# Mutating a minibinder against a tail assembly chaperone

The target is a tail assembly chaperone.

Target sequence: MSVPEGYAVAPSSDDQLIKFAVPIPGRDEPILVSMPPRKWMAPDEVKKYEDWIRPFGEAEARIIEWVNATNHFDPDEEGAEKPVRPTDDEKLMAEFSEHEVTLRWLKPHVTAAEYKLLMTKLPDGTVEWIKKQIADPDIAVGESSASVVS

Starting binder sequence: KKLTKDEKITYKIAEILLNSDDPNLFLDLLEEYKDKLTDPQIKFLKKQWKRLQKSVEELKNDPEISDEELREKAFKLIVALVSIFVAFVADN

Predicted complex (target, then binder):
Amino acid sequence: MSVPEGYAVAPSSDDQLIKFAVPIPGRDEPILVSMPPRKWMAPDEVKKYEDWIRPFGEAEARIIEWVNATNHFDPDEEGAEKPVRPTDDEKLMAEFSEHEVTLRWLKPHVTAAEYKLLMTKLPDGTVEWIKKQIADPDIAVGESSASVVS
Amino acid sequence: KKLTKDEKITYKIAEILLNSDDPNLFLDLLEEYKDKLTDPQIKFLKKQWKRLQKSVEELKNDPEISDEELREKAFKLIVALVSIFVAFVADN
């Protein structure tokens, strides 16, 4: 690609990749990751992450709504109906992996087999180290997806 | 403004947690009541506890917060956590 003289060229996201190796307990070969850090991620990649995390944020919000309704429930009021416990949301939150809040950012950049190893074999310390490499906005993104509607 | 039975219990537990210097007290409470909680509920409560600890640390780092404001905001966070715990235990 040529650029006319006198034009400054913005940095390419391809020039901003971070590269790190993730040792997997019980295996000789580490998983090699090459990915943009959060600052350089494409908007579509960010949107896919936000869409993925949104149902978990919504499930959490419904559980908290049920708690509030249950705490204010007066069975002696005429027409009182006991709040319905959101057991499906509880099950969904049990499937939610705290490690995946960070590791999901890696999913587009590794193979499916590699992703499974990352999800099942890593100790907390390694996941926290990976989070720092990415500068992951996981809490802010999750709160943004859930807080507006609830 | 009559508090329900569960709300009274919630405030009592929250007050104990606020005044305790034992960082493991809530986790010990979960262990004591494990037979009245499901595994998903325990996981959810542990997540909420970890978030509470982070929120309180952030409040402590605010140079403009008074001791009174810190205690008041921490109490509200603890009440929210304990409300979830009490609702889960009471429904099981």
């Amino acid at each position: 690609m040529s650029v006319p003289e006198g034009y400054a060229v913005a940095p390419s996201s391809d020039d901003q990749l971070i590269k790190f190796a993730v040792p997997i307990p019980g295996r000789d070969e580490p998983i090699l990751v090459s990915m943009p850090p959060r600052k350089w991620m494409a908007p579509d990649e960010v949107k896919k992450y936000e869409d993925w995390i949104r149902p978990f944020g919504e499930a959490e919000a419904r559980i908290i709504e049920w708690v509030n309704a249950t705490n204010h429930f007066d069975p002696d009021e005429e027409g009182a109906e006991k709040p319905v416990r959101p057991t499906d949301d509880e099950k969904l939150m049990a499937e939610f992996s705290e490690h995946e809040v960070t590791l999901r950012w890696l999913k587009p950049h590794v193979t499916a087999a590699e992703y499974k190893l990352l999800m099942t074999k890593l100790p907390d310390g390694t996941v926290e180290w990976i989070k720092k490499q990415i500068a992951d906005p996981d809490i802010a993104v999750g709160e943004s997806s859930a807080s507006v509607v609830s | 403004k009559k508090l329900t039975k569960d709300e009274k219990i919630t405030y009592k537990i929250a007050e104990i947690l606020l005044n305790s210097d034992d960082p493991n007290l809530f986790l010990d409470l979960l262990e004591e009541y494990k037979d009245k909680l499901t595994d998903p509920q325990i996981k959810f409560l542990k997540k909420q506890w970890k978030r509470l600890q982070k929120s309180v640390e952030e409040l402590k780092n605010d140079p403009e917060i008074s001791d009174e404001e810190l205690r008041e905001k921490a109490f509200k966070l603890i009440v929210a956590l304990v409300s979830i715990f009490v609702a889960f235990v009471a429904d099981n």

Every structure and every effect on binding described here is computed rather than measured.

## 1. V82A+F88W

In the starting binder's helix 4, V82 has no stable target partner, while F88 rests against target I63 and W66. Is any binding penalty predicted for V82A+F88W?

Yes, a large one. The binder can no longer be placed reliably on the target. Tryptophan may be too bulky here, though this pair cannot separate the two mutations.

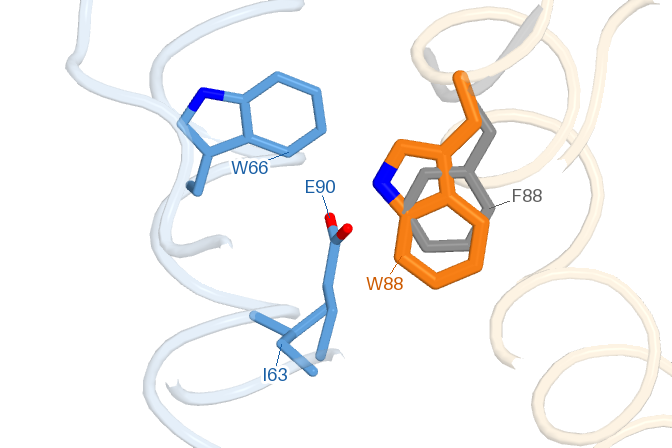
F88W, laid onto the earlier design's pose, beside target I63, W66 and E90 (old side chain gray, new one orange, target residues blue). Only one of the repeated predictions is pictured each time, with dashes for its possible hydrogen bonds; only those that persist from model to model count as bonds in the text.

## 2. A87M+D91V

Binder A87, in helix 4, touches target W66 and V67; binder D91 touches W66 and forms salt bridges with target K82 and R85. If you tried A87M+D91V, what would you anticipate for binding?

A steep predicted decline, with no dependable model of the complex. Methionine may crowd a tight spot, and valine cannot pair with positive charges.

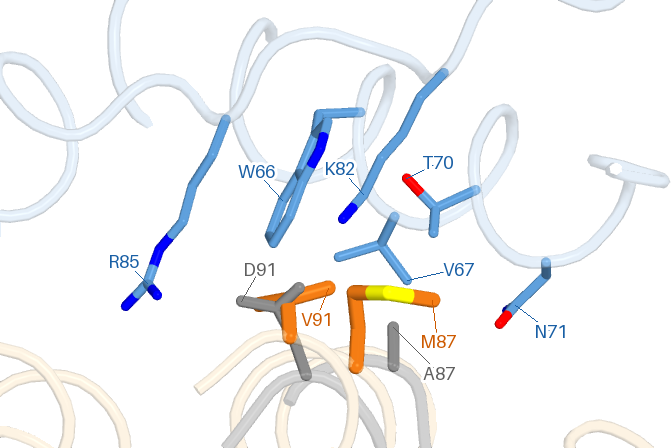
A87M+D91V near target W66, V67, K82 and R85.

## 3. D6N

In helix 1, binder D6 only grazes target N71. Evaluate D6N: better binder, worse binder, or equivalent?

A far better binder in the prediction, and the new running best. N6 sits against target N71 and hydrogen-bonds to it. Binder S83 gains a backbone hydrogen bond to N71 too, and binder K54 is no longer near the like charge of target K131. The neutral amide probably helps because it can donate hydrogen bonds as well as accept them.

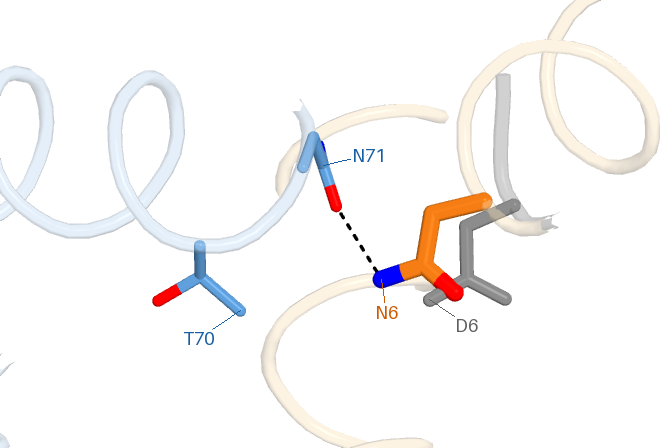
D6N beside target T70 and N71.

## 4. I84F+A87F

On helix 4, binder I84 meets target I64 and V67, and binder A87 meets target W66, V67 and T70. Which better describes I84F+A87F: a stronger predicted binder than the running best, or a weaker one?

A much weaker one, with no clear docking position in the model. Two added rings likely overfill a closely fitted surface.

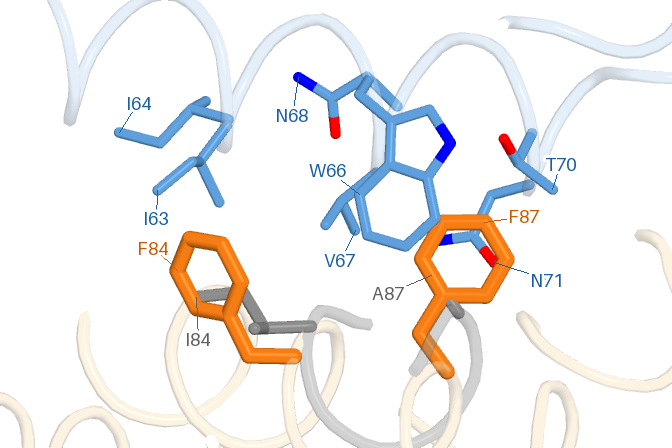
I84F+A87F among target I64, W66, V67 and T70.

## 5. E7G+F44M

Binder E7, in helix 1, hydrogen-bonds to target H72. Binder F44, in helix 3, nestles among target E60, I63, I64 and M93. Does E7G+F44M carry a binding penalty?

Yes, a heavy one is predicted. G7 merely brushes target N71, M44 keeps only target I63, and binder N6 and S83 lose their hydrogen bonds to N71. Either mutation could be responsible, since both give up contacts.

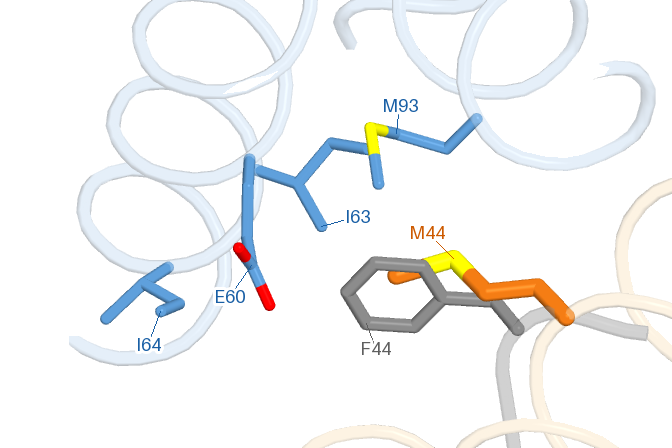
F44M with target E60, I63, I64 and M93.

## 6. Q41Y

Binder Q41, in helix 3, lightly touches target R85 and E90. What would you expect Q41Y to do to binding?

The computed result is a sharp decline. Y41 finds no lasting partner. Binder F88 gains target E90, but binder P40 loses it, and binder F44 loses target E60 and I63. The larger ring seems to unseat helix 3.

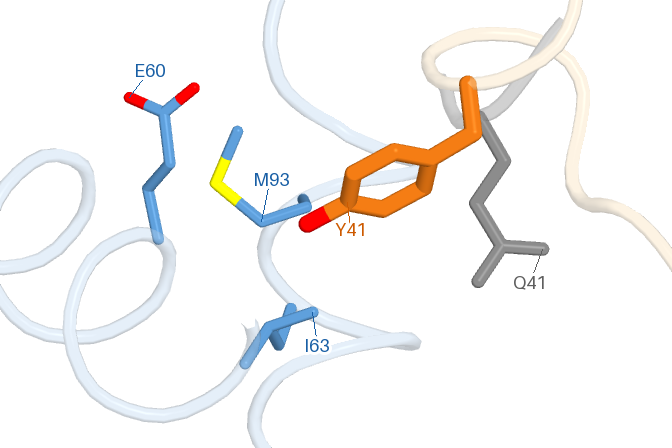
Q41Y, with the old binder laid onto the new pose, and target E60, I63 and M93.

## 7. F88W

Binder F88 still lies against target I63 and W66. How does F88W alone rate: better, worse, or equivalent?

Far worse for predicted binding. W88 keeps target W66 and hydrogen-bonds to target E90, but gives up I63. Binder P40 loses E90, and binder F44 loses target E60 and I63. The extra bulk apparently disturbs neighboring packing, which could also account for design 1.

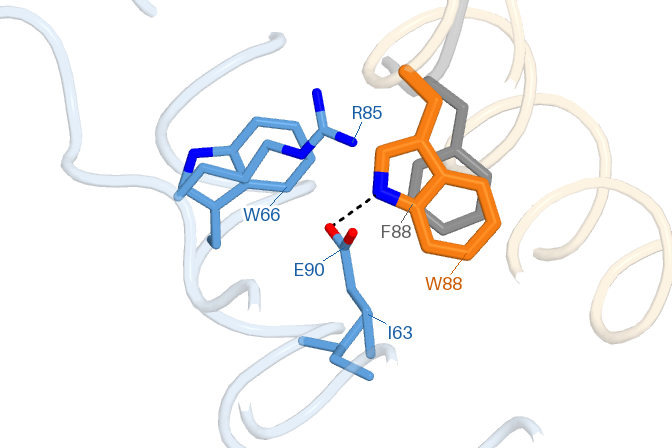
F88W beside target I63, W66, R85 and E90.

## 8. R51K+S83T

Binder R51, in helix 3, forms salt bridges with target E60 and E98 and touches target V149. Binder S83, in helix 4, has a backbone hydrogen bond to target N71. Should R51K+S83T bind more strongly than the running best, or more weakly?

More weakly, according to the prediction. T83 preserves the backbone bond, but K51 bridges only to E60. Binder K50 loses its salt bridge with target D124, and binder K54 approaches target K131 again. Lysine probably cannot span two carboxylates as arginine's broad tip does, although T83 may contribute.

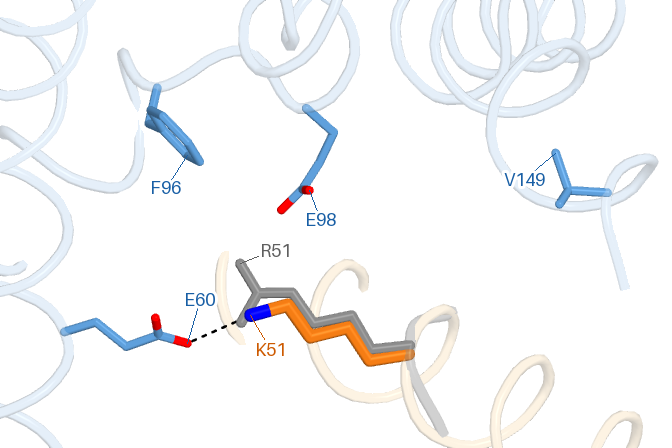
R51K with target E60, F96, E98 and V149.

## 9. P63G

Binder P63 lies in a loop, without consistent target contact. Any binding penalty from P63G?

None is predicted, and no bonus either, so the mutation is not kept. G63 also makes no regular contact, which likely explains the indifference.

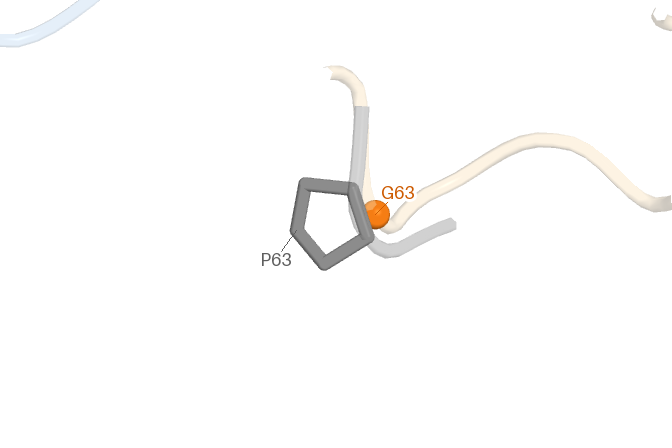
P63G, with no target residue close enough to draw.

## 10. T4Q+Q48W

Binder T4, in a loop, hydrogen-bonds to the backbone of target N71 and touches target H72. Binder Q48, in helix 3, hydrogen-bonds to target E60. What would you anticipate from T4Q+Q48W?

Essentially no change in predicted binding, and the D6N design remains the running best. Q4 lets go of the target, while W48 keeps a hydrogen bond to E60 and adds packing against target I64, V148 and V149. Binder K47 also gains packing against target F96. Gains and losses may cancel, or neither may matter much.

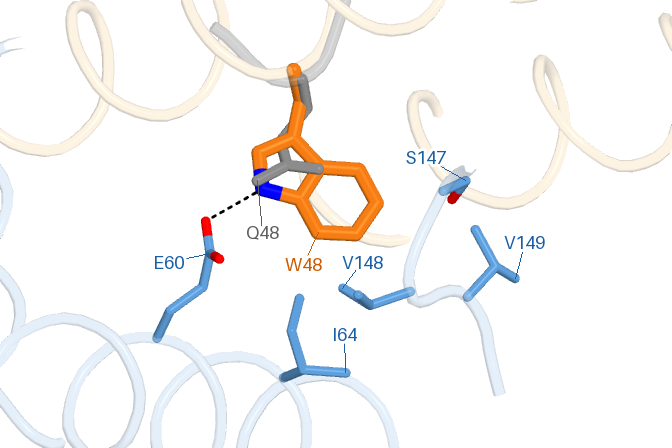
Q48W near target E60, I64, V148 and V149.

## 11. N6L+E7Y

In helix 1, binder N6 and E7 hydrogen-bond to target N71 and H72, respectively. Evaluate N6L+E7Y: better, worse, or equivalent?

It is modelled as a far worse binder. L6 scarcely reaches target T70 and N71, and Y7 leans on N71 and H72 without hydrogen bonding. Packing alone seems a poor substitute at this polar patch.

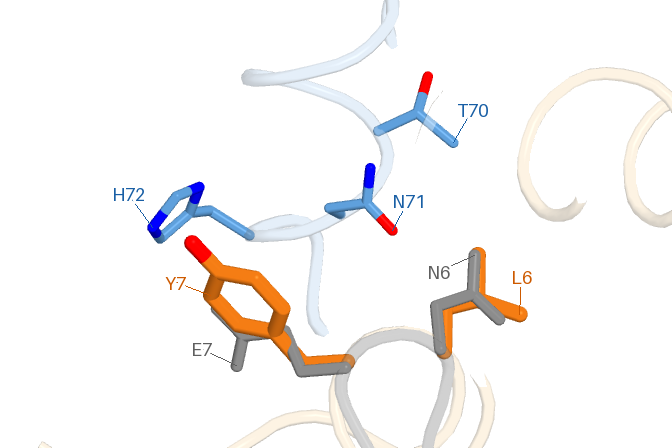
N6L+E7Y beside target T70, N71 and H72.

## 12. P40K

Binder P40, in helix 3, fits against target E90 and A94. Which describes P40K: a stronger predicted binder than the running best, or a weaker one?

A much weaker one, with no trustworthy placement computed. Although lysine could in principle pair with E90, its long chain may not fit where compact proline does.

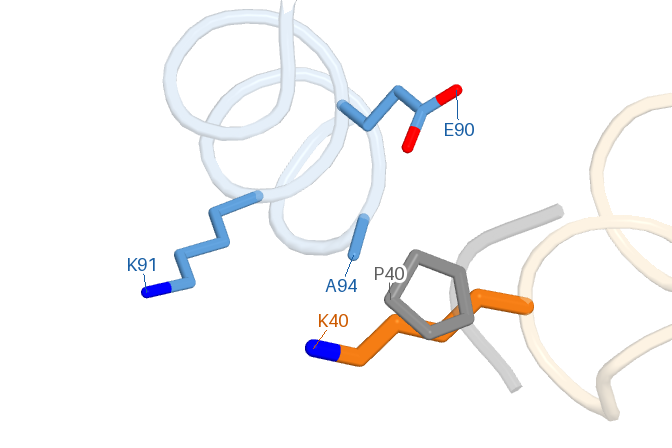
P40K near target E90, K91 and A94.

## 13. N6H+F44K

Binder N6 hydrogen-bonds to target N71, and binder F44 contacts target E60, I63, I64 and M93. Is there a binding cost to N6H+F44K?

Yes, a severe predicted cost, and the binder's position becomes uncertain. Lysine would put a charge into a largely hydrophobic patch, and histidine may not reproduce asparagine's bonding geometry.

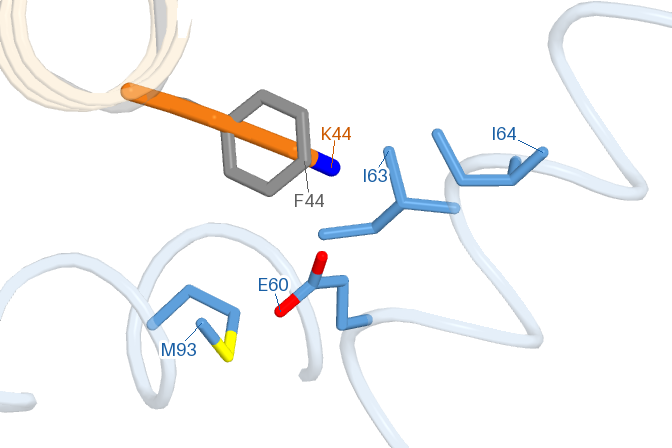
F44K, laid onto the earlier design's pose, with target E60, I63, I64 and M93.

## 14. E7L+F88V

Binder E7 hydrogen-bonds to target H72, while binder F88 covers target I63 and W66. If you made E7L+F88V, how should binding respond?

With a large predicted drop, and no convincing complex to inspect. Leucine's side chain cannot hydrogen-bond, and valine is probably too short to replace the ring.

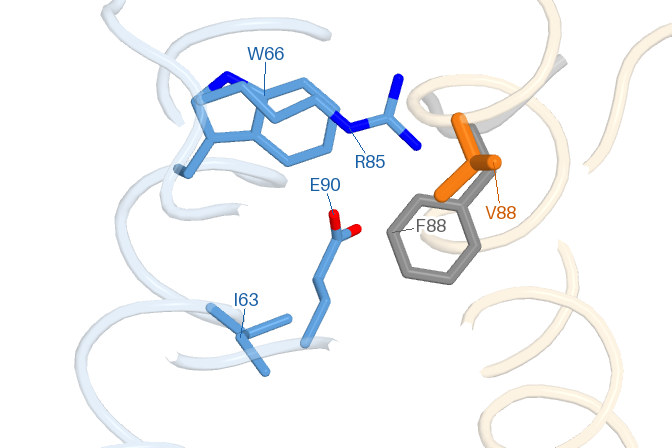
F88V near target I63, W66, R85 and E90.

## 15. E7D+F44N

Binder E7 reaches target H72, and binder F44 occupies the patch around target I63, I64 and M93. Is E7D+F44N better, worse, or equivalent?

Far worse in computed binding, again without a reliable placement. Aspartate keeps the charge but may fall short of H72, while small, polar asparagine seems ill suited to the hydrophobic patch.

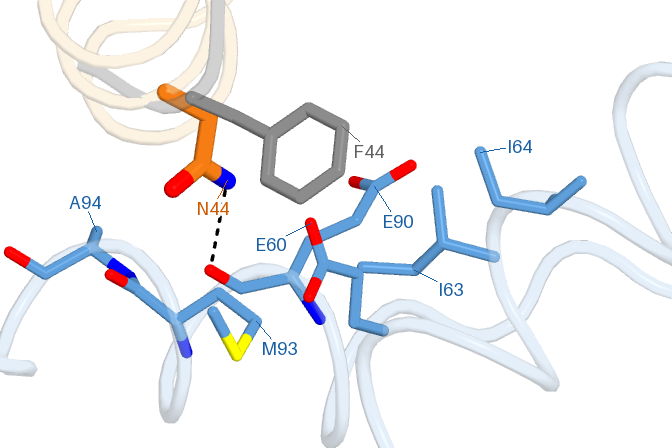
F44N with target E60, I63, I64 and M93.

## 16. I42L+K47M

In helix 3, binder I42 has no persistent target contact. Binder K47 hydrogen-bonds to the backbone of target M93 and F96 and touches target E98. Would you call I42L+K47M a stronger binder than the running best, or a weaker one?

A stronger one by prediction, so both mutations are kept. M47 packs against M93 and F96, binder K43 gains a hydrogen bond to the backbone of target A94, and L42 stays off the interface. Binder K54 is again near target K131, so that repulsion appears tolerable. Methionine's hydrophobic fit is the likely benefit, though I42L is not tested separately.

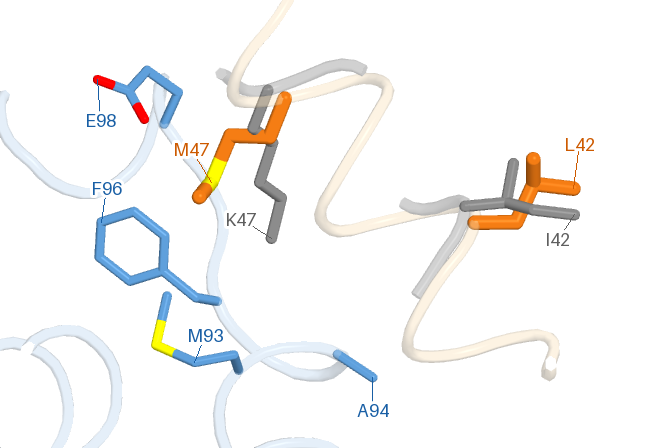
I42L+K47M with target M93, A94, F96 and E98.

## What the target wants from a binder

The best design overall is D6N+I42L+K47M, predicted to bind far better than the start, with a confidently modelled interface.

Its sequence: KKLTKNEKITYKIAEILLNSDDPNLFLDLLEEYKDKLTDPQLKFLKMQWKRLQKSVEELKNDPEISDEELREKAFKLIVALVSIFVAFVADN

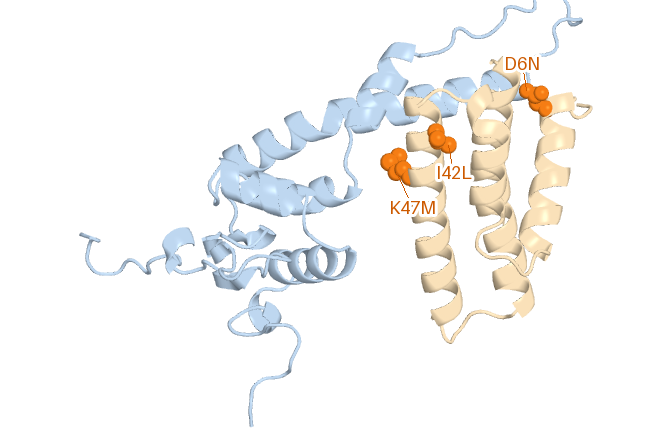
The whole final complex, with the target pale blue, the binder pale orange and side chains that differ from the start as orange spheres.

The predictions favor a snug hydrophobic center: phenylalanine at binder positions 44 and 88, with I84 and a small A87, against target I63, I64, W66, V67 and M93. Binder M47 appears to extend this surface toward target F96, and compact P40 suits the spot by target A94.

Around that center, they favor matched polar partners: binder N6 and E7 for target N71 and H72, binder R51 for target E60 and E98, and binder D91 for target K82 and R85. Of these preferences, central and peripheral, only those at positions 6, 40 and 88 rest on single mutations; the rest are inferred from pairs.

The predictions tolerate P63G and T4Q+Q48W without rewarding them. They argue against extra bulk at binder positions 40, 41, 84, 87 and 88, shrinking or charging the central phenylalanines, and trading the hydrogen bonds of helix 1 for packing alone.